# Mutating a minibinder against methylated-DNA–protein-cysteine methyltransferase

Target sequence: MKTFFIDRMATPQGELLLIADEENQLRAIDWTDHHDRLMKLLRNHYGADTFTLVEKRNPGGLSESMQRYFAGELSIIDTLPVKTAGTDFQRQVWQELRKIPCGETISYGELAKRINRPTASRAVGMANGLNPISIVVPCHRVIGSQGALTGYAGGVDRKRWLLVHEGYLLGC

Starting binder sequence: SNSPDLKPTEREQLLLMLAYEQALGFYSFAKLDPEFGKQALEKALKLIIKVAPLIERHPDNEYVIEILKIAKEFIKEFGQ

The target is the DNA repair protein methylated-DNA–protein-cysteine methyltransferase, and the binder is an 80-residue minibinder. No binding was measured here; every structure and outcome comes from computational prediction.

The site has two neighbouring parts. In one, target loop residues A10, T11 and P12 lie beside a helix bearing Q67, R68, F70 and A71. Binder F29 spans both elements, while binder D33 and F36 meet the helix. In the other, target helix residues R160, W161, V164 and H165 lead into a loop bearing L169 and L170. This surface receives L15, L18, E21, Q22 and F26 from the binder's first helix.

Each design is made from, and compared with, the best one so far, called the baseline.

## Design 1: F36Y

With F36Y, computed binding goes down sharply. Binder F36 sits in the loop after the first helix and rests against target Q67, R68 and A71. Tyrosine adds only a hydroxyl, yet the model cannot place the variant reliably. The site may lack room or a partner for that polar group. The starting binder remains the baseline.

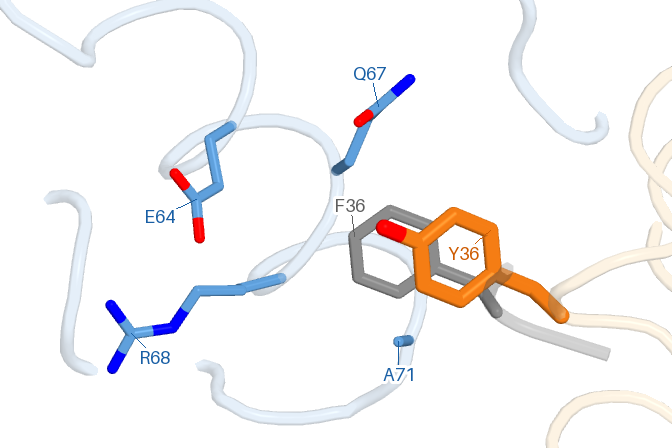
F36Y beside target E64, Q67, R68 and A71, with the old side chain gray, the new one orange and target residues blue. Only one of the repeated predictions is pictured each time, with dashes for its possible hydrogen bonds; the text follows the consensus of the predictions, so the two can differ.

## Design 2: D33A

D33A brings a large predicted gain. Binder D33, in the same loop, hydrogen-bonds to target Q67, whereas alanine only grazes it. One possible explanation is that the bond does not repay the cost of drawing a charged carboxylate partly out of water. D33A is carried forward as the new baseline.

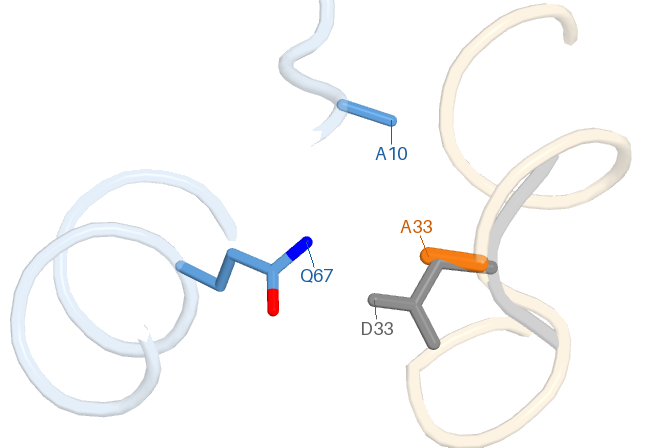
D33A near target A10 and Q67.

## Design 3: F29D

F29D scores far below the baseline. From the first helix, binder F29 contacts target A10, T11 and P12 on one side and Q67, F70 and A71 on the other. Aspartate yields no dependable complex, probably because a short, charged side chain cannot fill this largely nonpolar space. F29 stays.

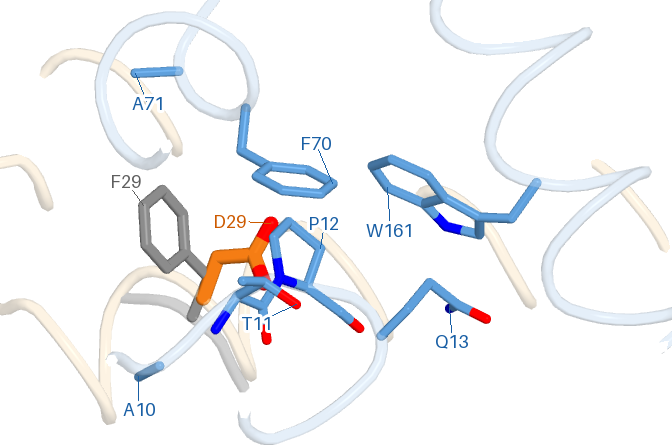
F29D, laid onto the earlier design's pose, among target A10, T11, P12, F70, A71 and W161.

## Design 4: F36E

F36E causes a large predicted loss. A flexible acid replaces the binder loop's ring against target Q67, R68 and A71, and the binding geometry becomes uncertain. Glutamate could in principle pair with target R68, but that possibility appears to be no substitute for aromatic packing. The mutation is dropped.

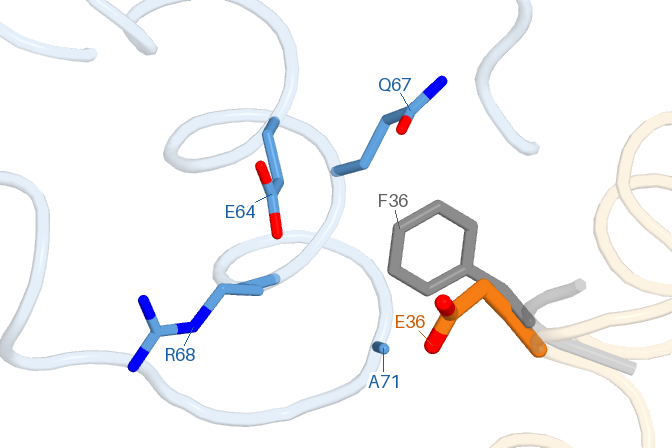
F36E beside target E64, Q67, R68 and A71.

## Design 5: F29H

Computed binding falls steeply with F29H. Histidine keeps the contacts with target A10, T11 and P12 and hydrogen-bonds to Q67, but gives up F70 and A71. Binder K43 also loses contact with target G72. The smaller, more polar ring seems unable to bridge the nonpolar surfaces of loop and helix, and the baseline stands.

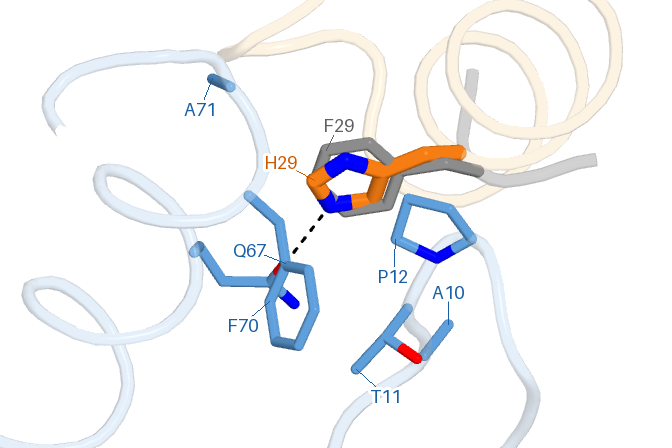
F29H among target A10, T11, P12, Q67, F70 and A71.

## Design 6: G25T

G25T produces a large predicted loss. Binder G25, in the first helix, only brushes target P12 and W161. Threonine presses against both and hydrogen-bonds to W161, while binder K43 gains contacts with target H165. However, the backbone hydrogen bond between binder E21 and target W161 disappears, as does binder F29's packing against target Q67. The added bulk may shift how the helix sits. Glycine is kept.

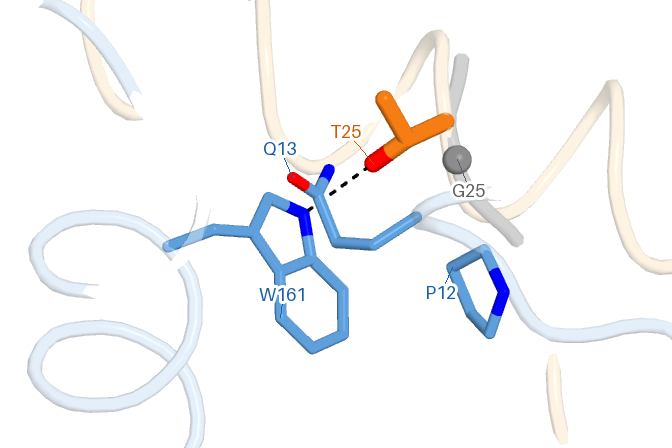
G25T next to target P12, Q13 and W161.

## Design 7: F36Q

The F36Q design scores far below the baseline. With glutamine replacing the binder ring that covers target Q67, R68 and A71, no trustworthy arrangement emerges. Glutamine resembles glutamate but is neutral, so negative charge alone is unlikely to explain the F36E result. F36 is retained.

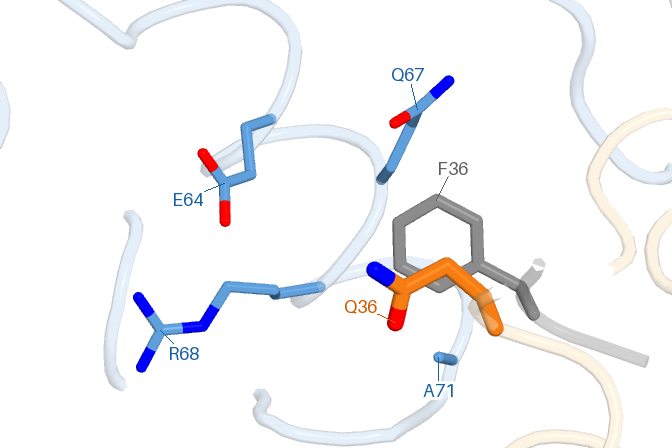
F36Q beside target E64, Q67, R68 and A71.

## Design 8: Q22I

Q22I sends computed binding sharply down. Binder Q22, in the first helix, lies against target W161 and V164 and hydrogen-bonds to the W161 backbone. Isoleucine keeps only the W161 packing. Binder L18 also loses target V164, and binder E21 loses its salt bridge to target R160 and its backbone hydrogen bond with W161. A branched, nonpolar side chain apparently replaces neither glutamine's shape nor its bonding. The baseline is unchanged.

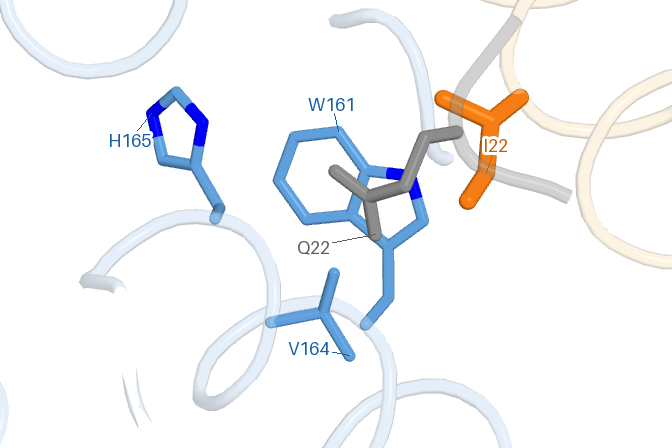
Q22I near target W161, V164 and H165.

## Design 9: F26W

A large predicted loss follows from F26W. In the baseline, this first-helix phenylalanine touches target P12, W161 and H165. Tryptophan trades P12 for target F70 and A71, and binder K50 gains contacts with target G171 and C172. These changes do not readily explain the loss. F26 stays.

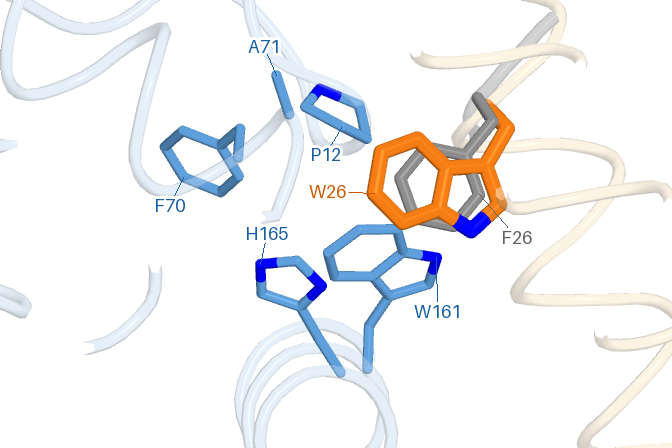
F26W among target P12, F70, A71, W161 and H165.

## Design 10: F36N

F36N lowers computed binding greatly. The variant has no reliable placement to compare with phenylalanine's packing against target Q67, R68 and A71. Asparagine often suits loops, but it is probably too small and polar to cover this stretch of target helix. It is not carried forward.

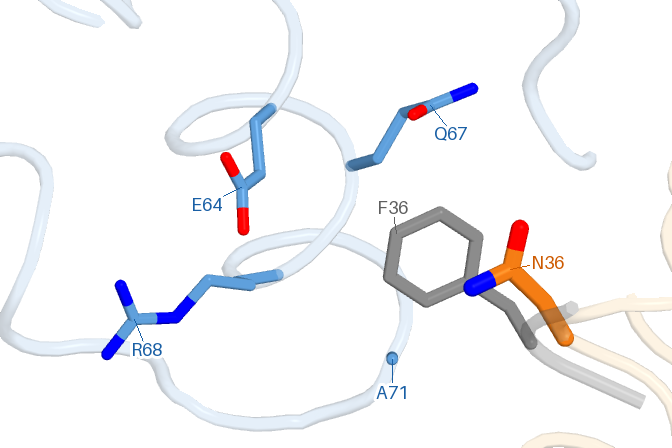
F36N beside target E64, Q67, R68 and A71.

## Design 11: F29Y

F29Y scores far below the baseline. Tyrosine holds on to target A10, T11, P12 and Q67 and adds a hydrogen bond to Q67, but loses F70 and A71. Binder F36 also loses target R68. As with histidine, a polar bond seems poor compensation for the lost nonpolar contacts. Phenylalanine remains.

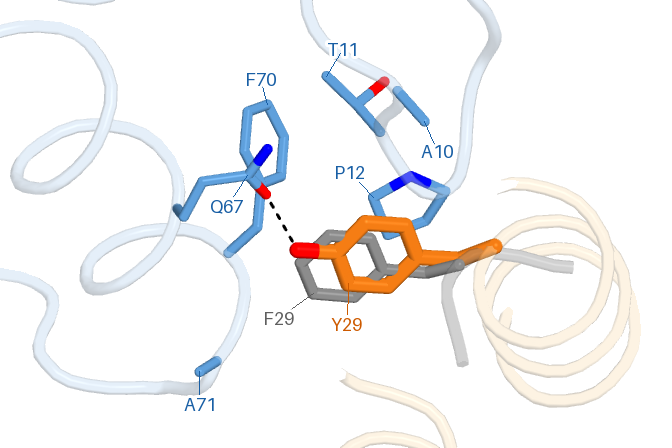
F29Y among target A10, T11, P12, Q67, F70 and A71.

## Design 12: Q22Y

Q22Y gives a large predicted loss. Tyrosine lies against target W161, V164 and H165, exchanging the bond to the W161 backbone for one to H165. Binder F26 swaps target H165 for F70, and binder E21 loses its backbone hydrogen bond with target W161. The rigid ring may crowd its neighbours. The baseline holds.

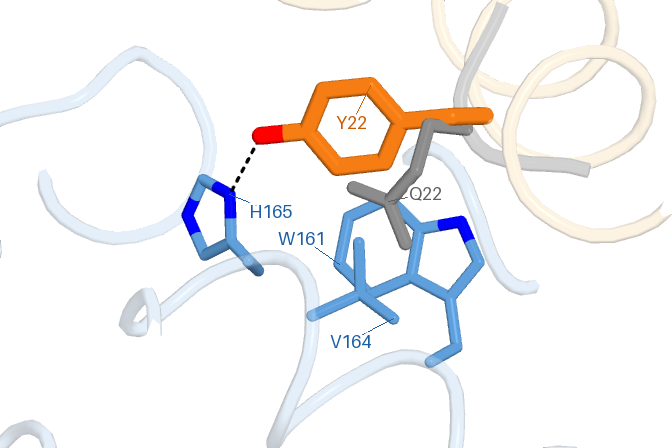
Q22Y near target W161, V164 and H165.

## Design 13: F29L

With F29L, computed binding drops steeply. Where binder F29 spans the target's loop and helix, leucine reaches only target P12. Hydrophobicity alone therefore seems insufficient without the breadth of a phenyl ring. The mutation is set aside.

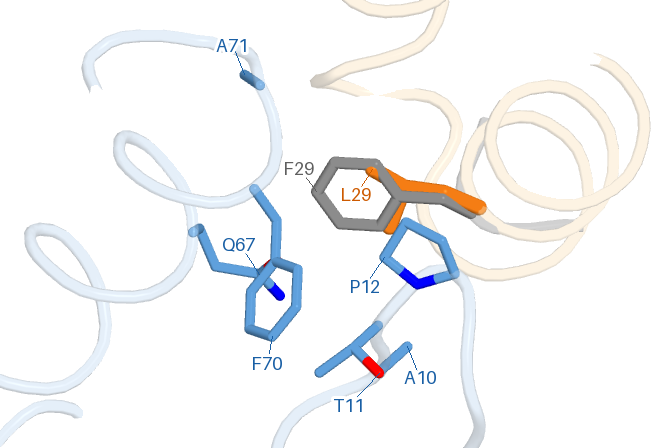
F29L among target A10, T11, P12, Q67, F70 and A71.

## Design 14: Q22L

Q22L scores below the baseline, though by less than Q22I. Leucine preserves the packing against target W161 and V164, but its side chain cannot hydrogen-bond to the W161 backbone. Other contacts are undisturbed, which suggests that a bond from this position to the target backbone has value of its own. Leucine is not adopted.

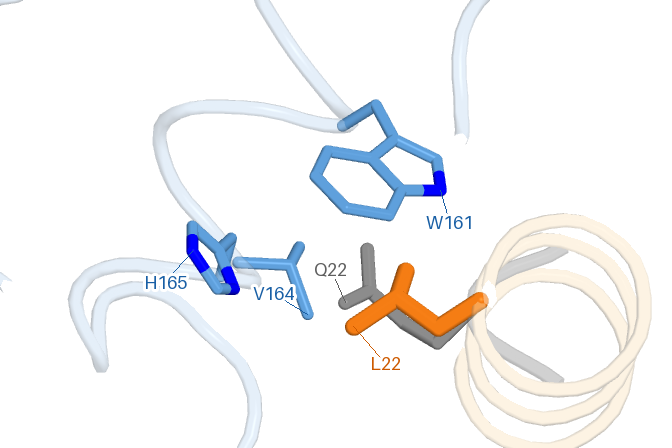
Q22L near target W161, V164 and H165.

## Design 15: Q22W

The predicted loss from Q22W is large. Tryptophan covers target W161, V164 and H165 but lacks glutamine's bond to the backbone. Although binder K43 gains a bond to the target H165 backbone, binder L18 and E21 lose the same contacts as with Q22I. The bulky ring plausibly unsettles the first helix. The baseline stands.

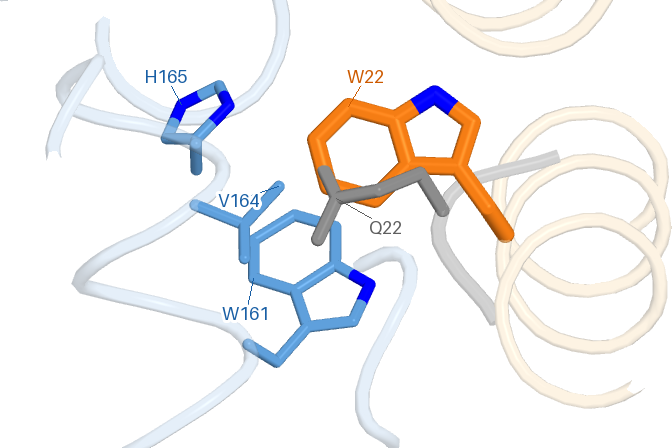
Q22W near target W161, V164 and H165.

## Design 16: Q22R

With Q22R, computed binding goes up. Arginine leaves target W161, lies along V164 and H165, and hydrogen-bonds to the backbones of H165 and G171. Binder L15 gains target L169, and binder F26 gains target A71 and G72. In exchange, binder L18 loses target R160 and V164, and binder E21 loses its backbone hydrogen bond with target W161. The new contacts, including those made possible by arginine's long reach, appear to outweigh these losses. Q22R joins D33A in the baseline.

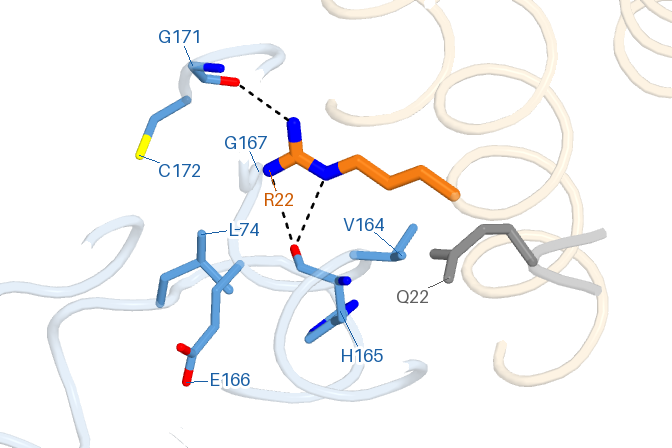
Q22R among target V164, H165, E166, G167, G171 and C172.

## Design 17: R22K

R22K scores far below the baseline. Binder R22 links the backbones of target H165 and G171, whereas the lysine variant cannot be positioned with confidence. Both are positively charged, so arginine's advantage probably lies in its flat guanidinium group, which can donate hydrogen bonds across a wider span. R22 is kept.

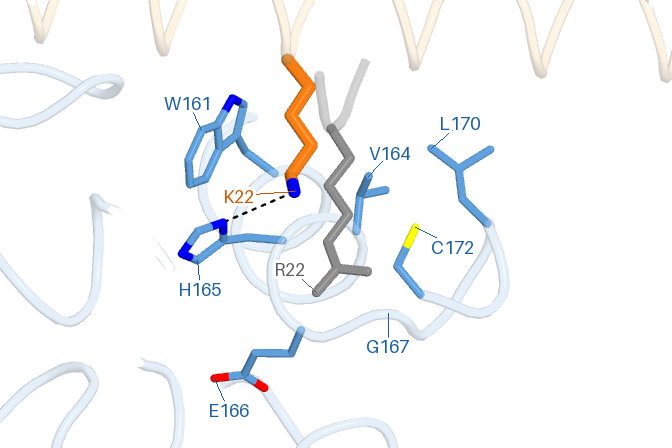
R22K among target W161, V164, H165, G167, L170 and C172.

## The resulting binder

The best design is Q22R/D33A, a large predicted gain over the start.

Final binder sequence: SNSPDLKPTEREQLLLMLAYERALGFYSFAKLAPEFGKQALEKALKLIIKVAPLIERHPDNEYVIEILKIAKEFIKEFGQ

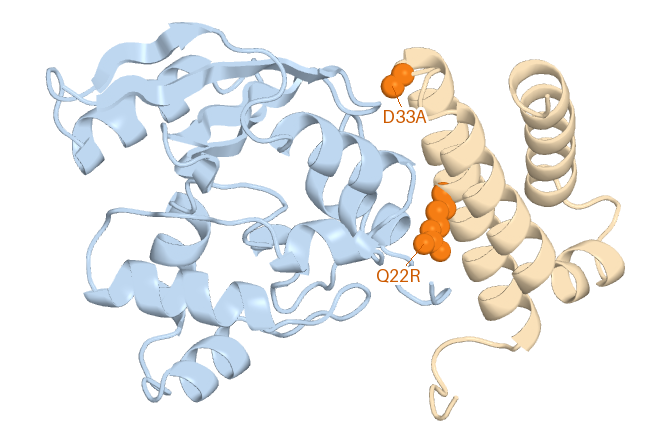
The final complex, with the target pale blue, the binder pale orange and the side chains changed by Q22R/D33A as orange spheres.

## What this target wants from a binder

The predictions favor phenylalanine at binder positions 29 and 36. F29 bridges target P12 and the helix carrying Q67, F70 and A71, while F36 covers target E64, Q67, R68 and A71. Polar or acidic replacements fare badly at both, even tyrosine, and leucine falls short at 29.

At binder position 22, they favor a long side chain that hydrogen-bonds to the target backbone: arginine first, then glutamine. Lysine and the aliphatic and aromatic residues tested all score lower. Nearby, binder L15 and L18 meet target L169 and L170, and binder E21 pairs with target R160, although no mutation tests these directly.

Elsewhere on the binder, the predictions favor alanine over aspartate at 33, glycine over threonine at 25, and phenylalanine over tryptophan at 26. They argue against adding bulk or hydrogen bonds at the expense of the existing aromatic packing.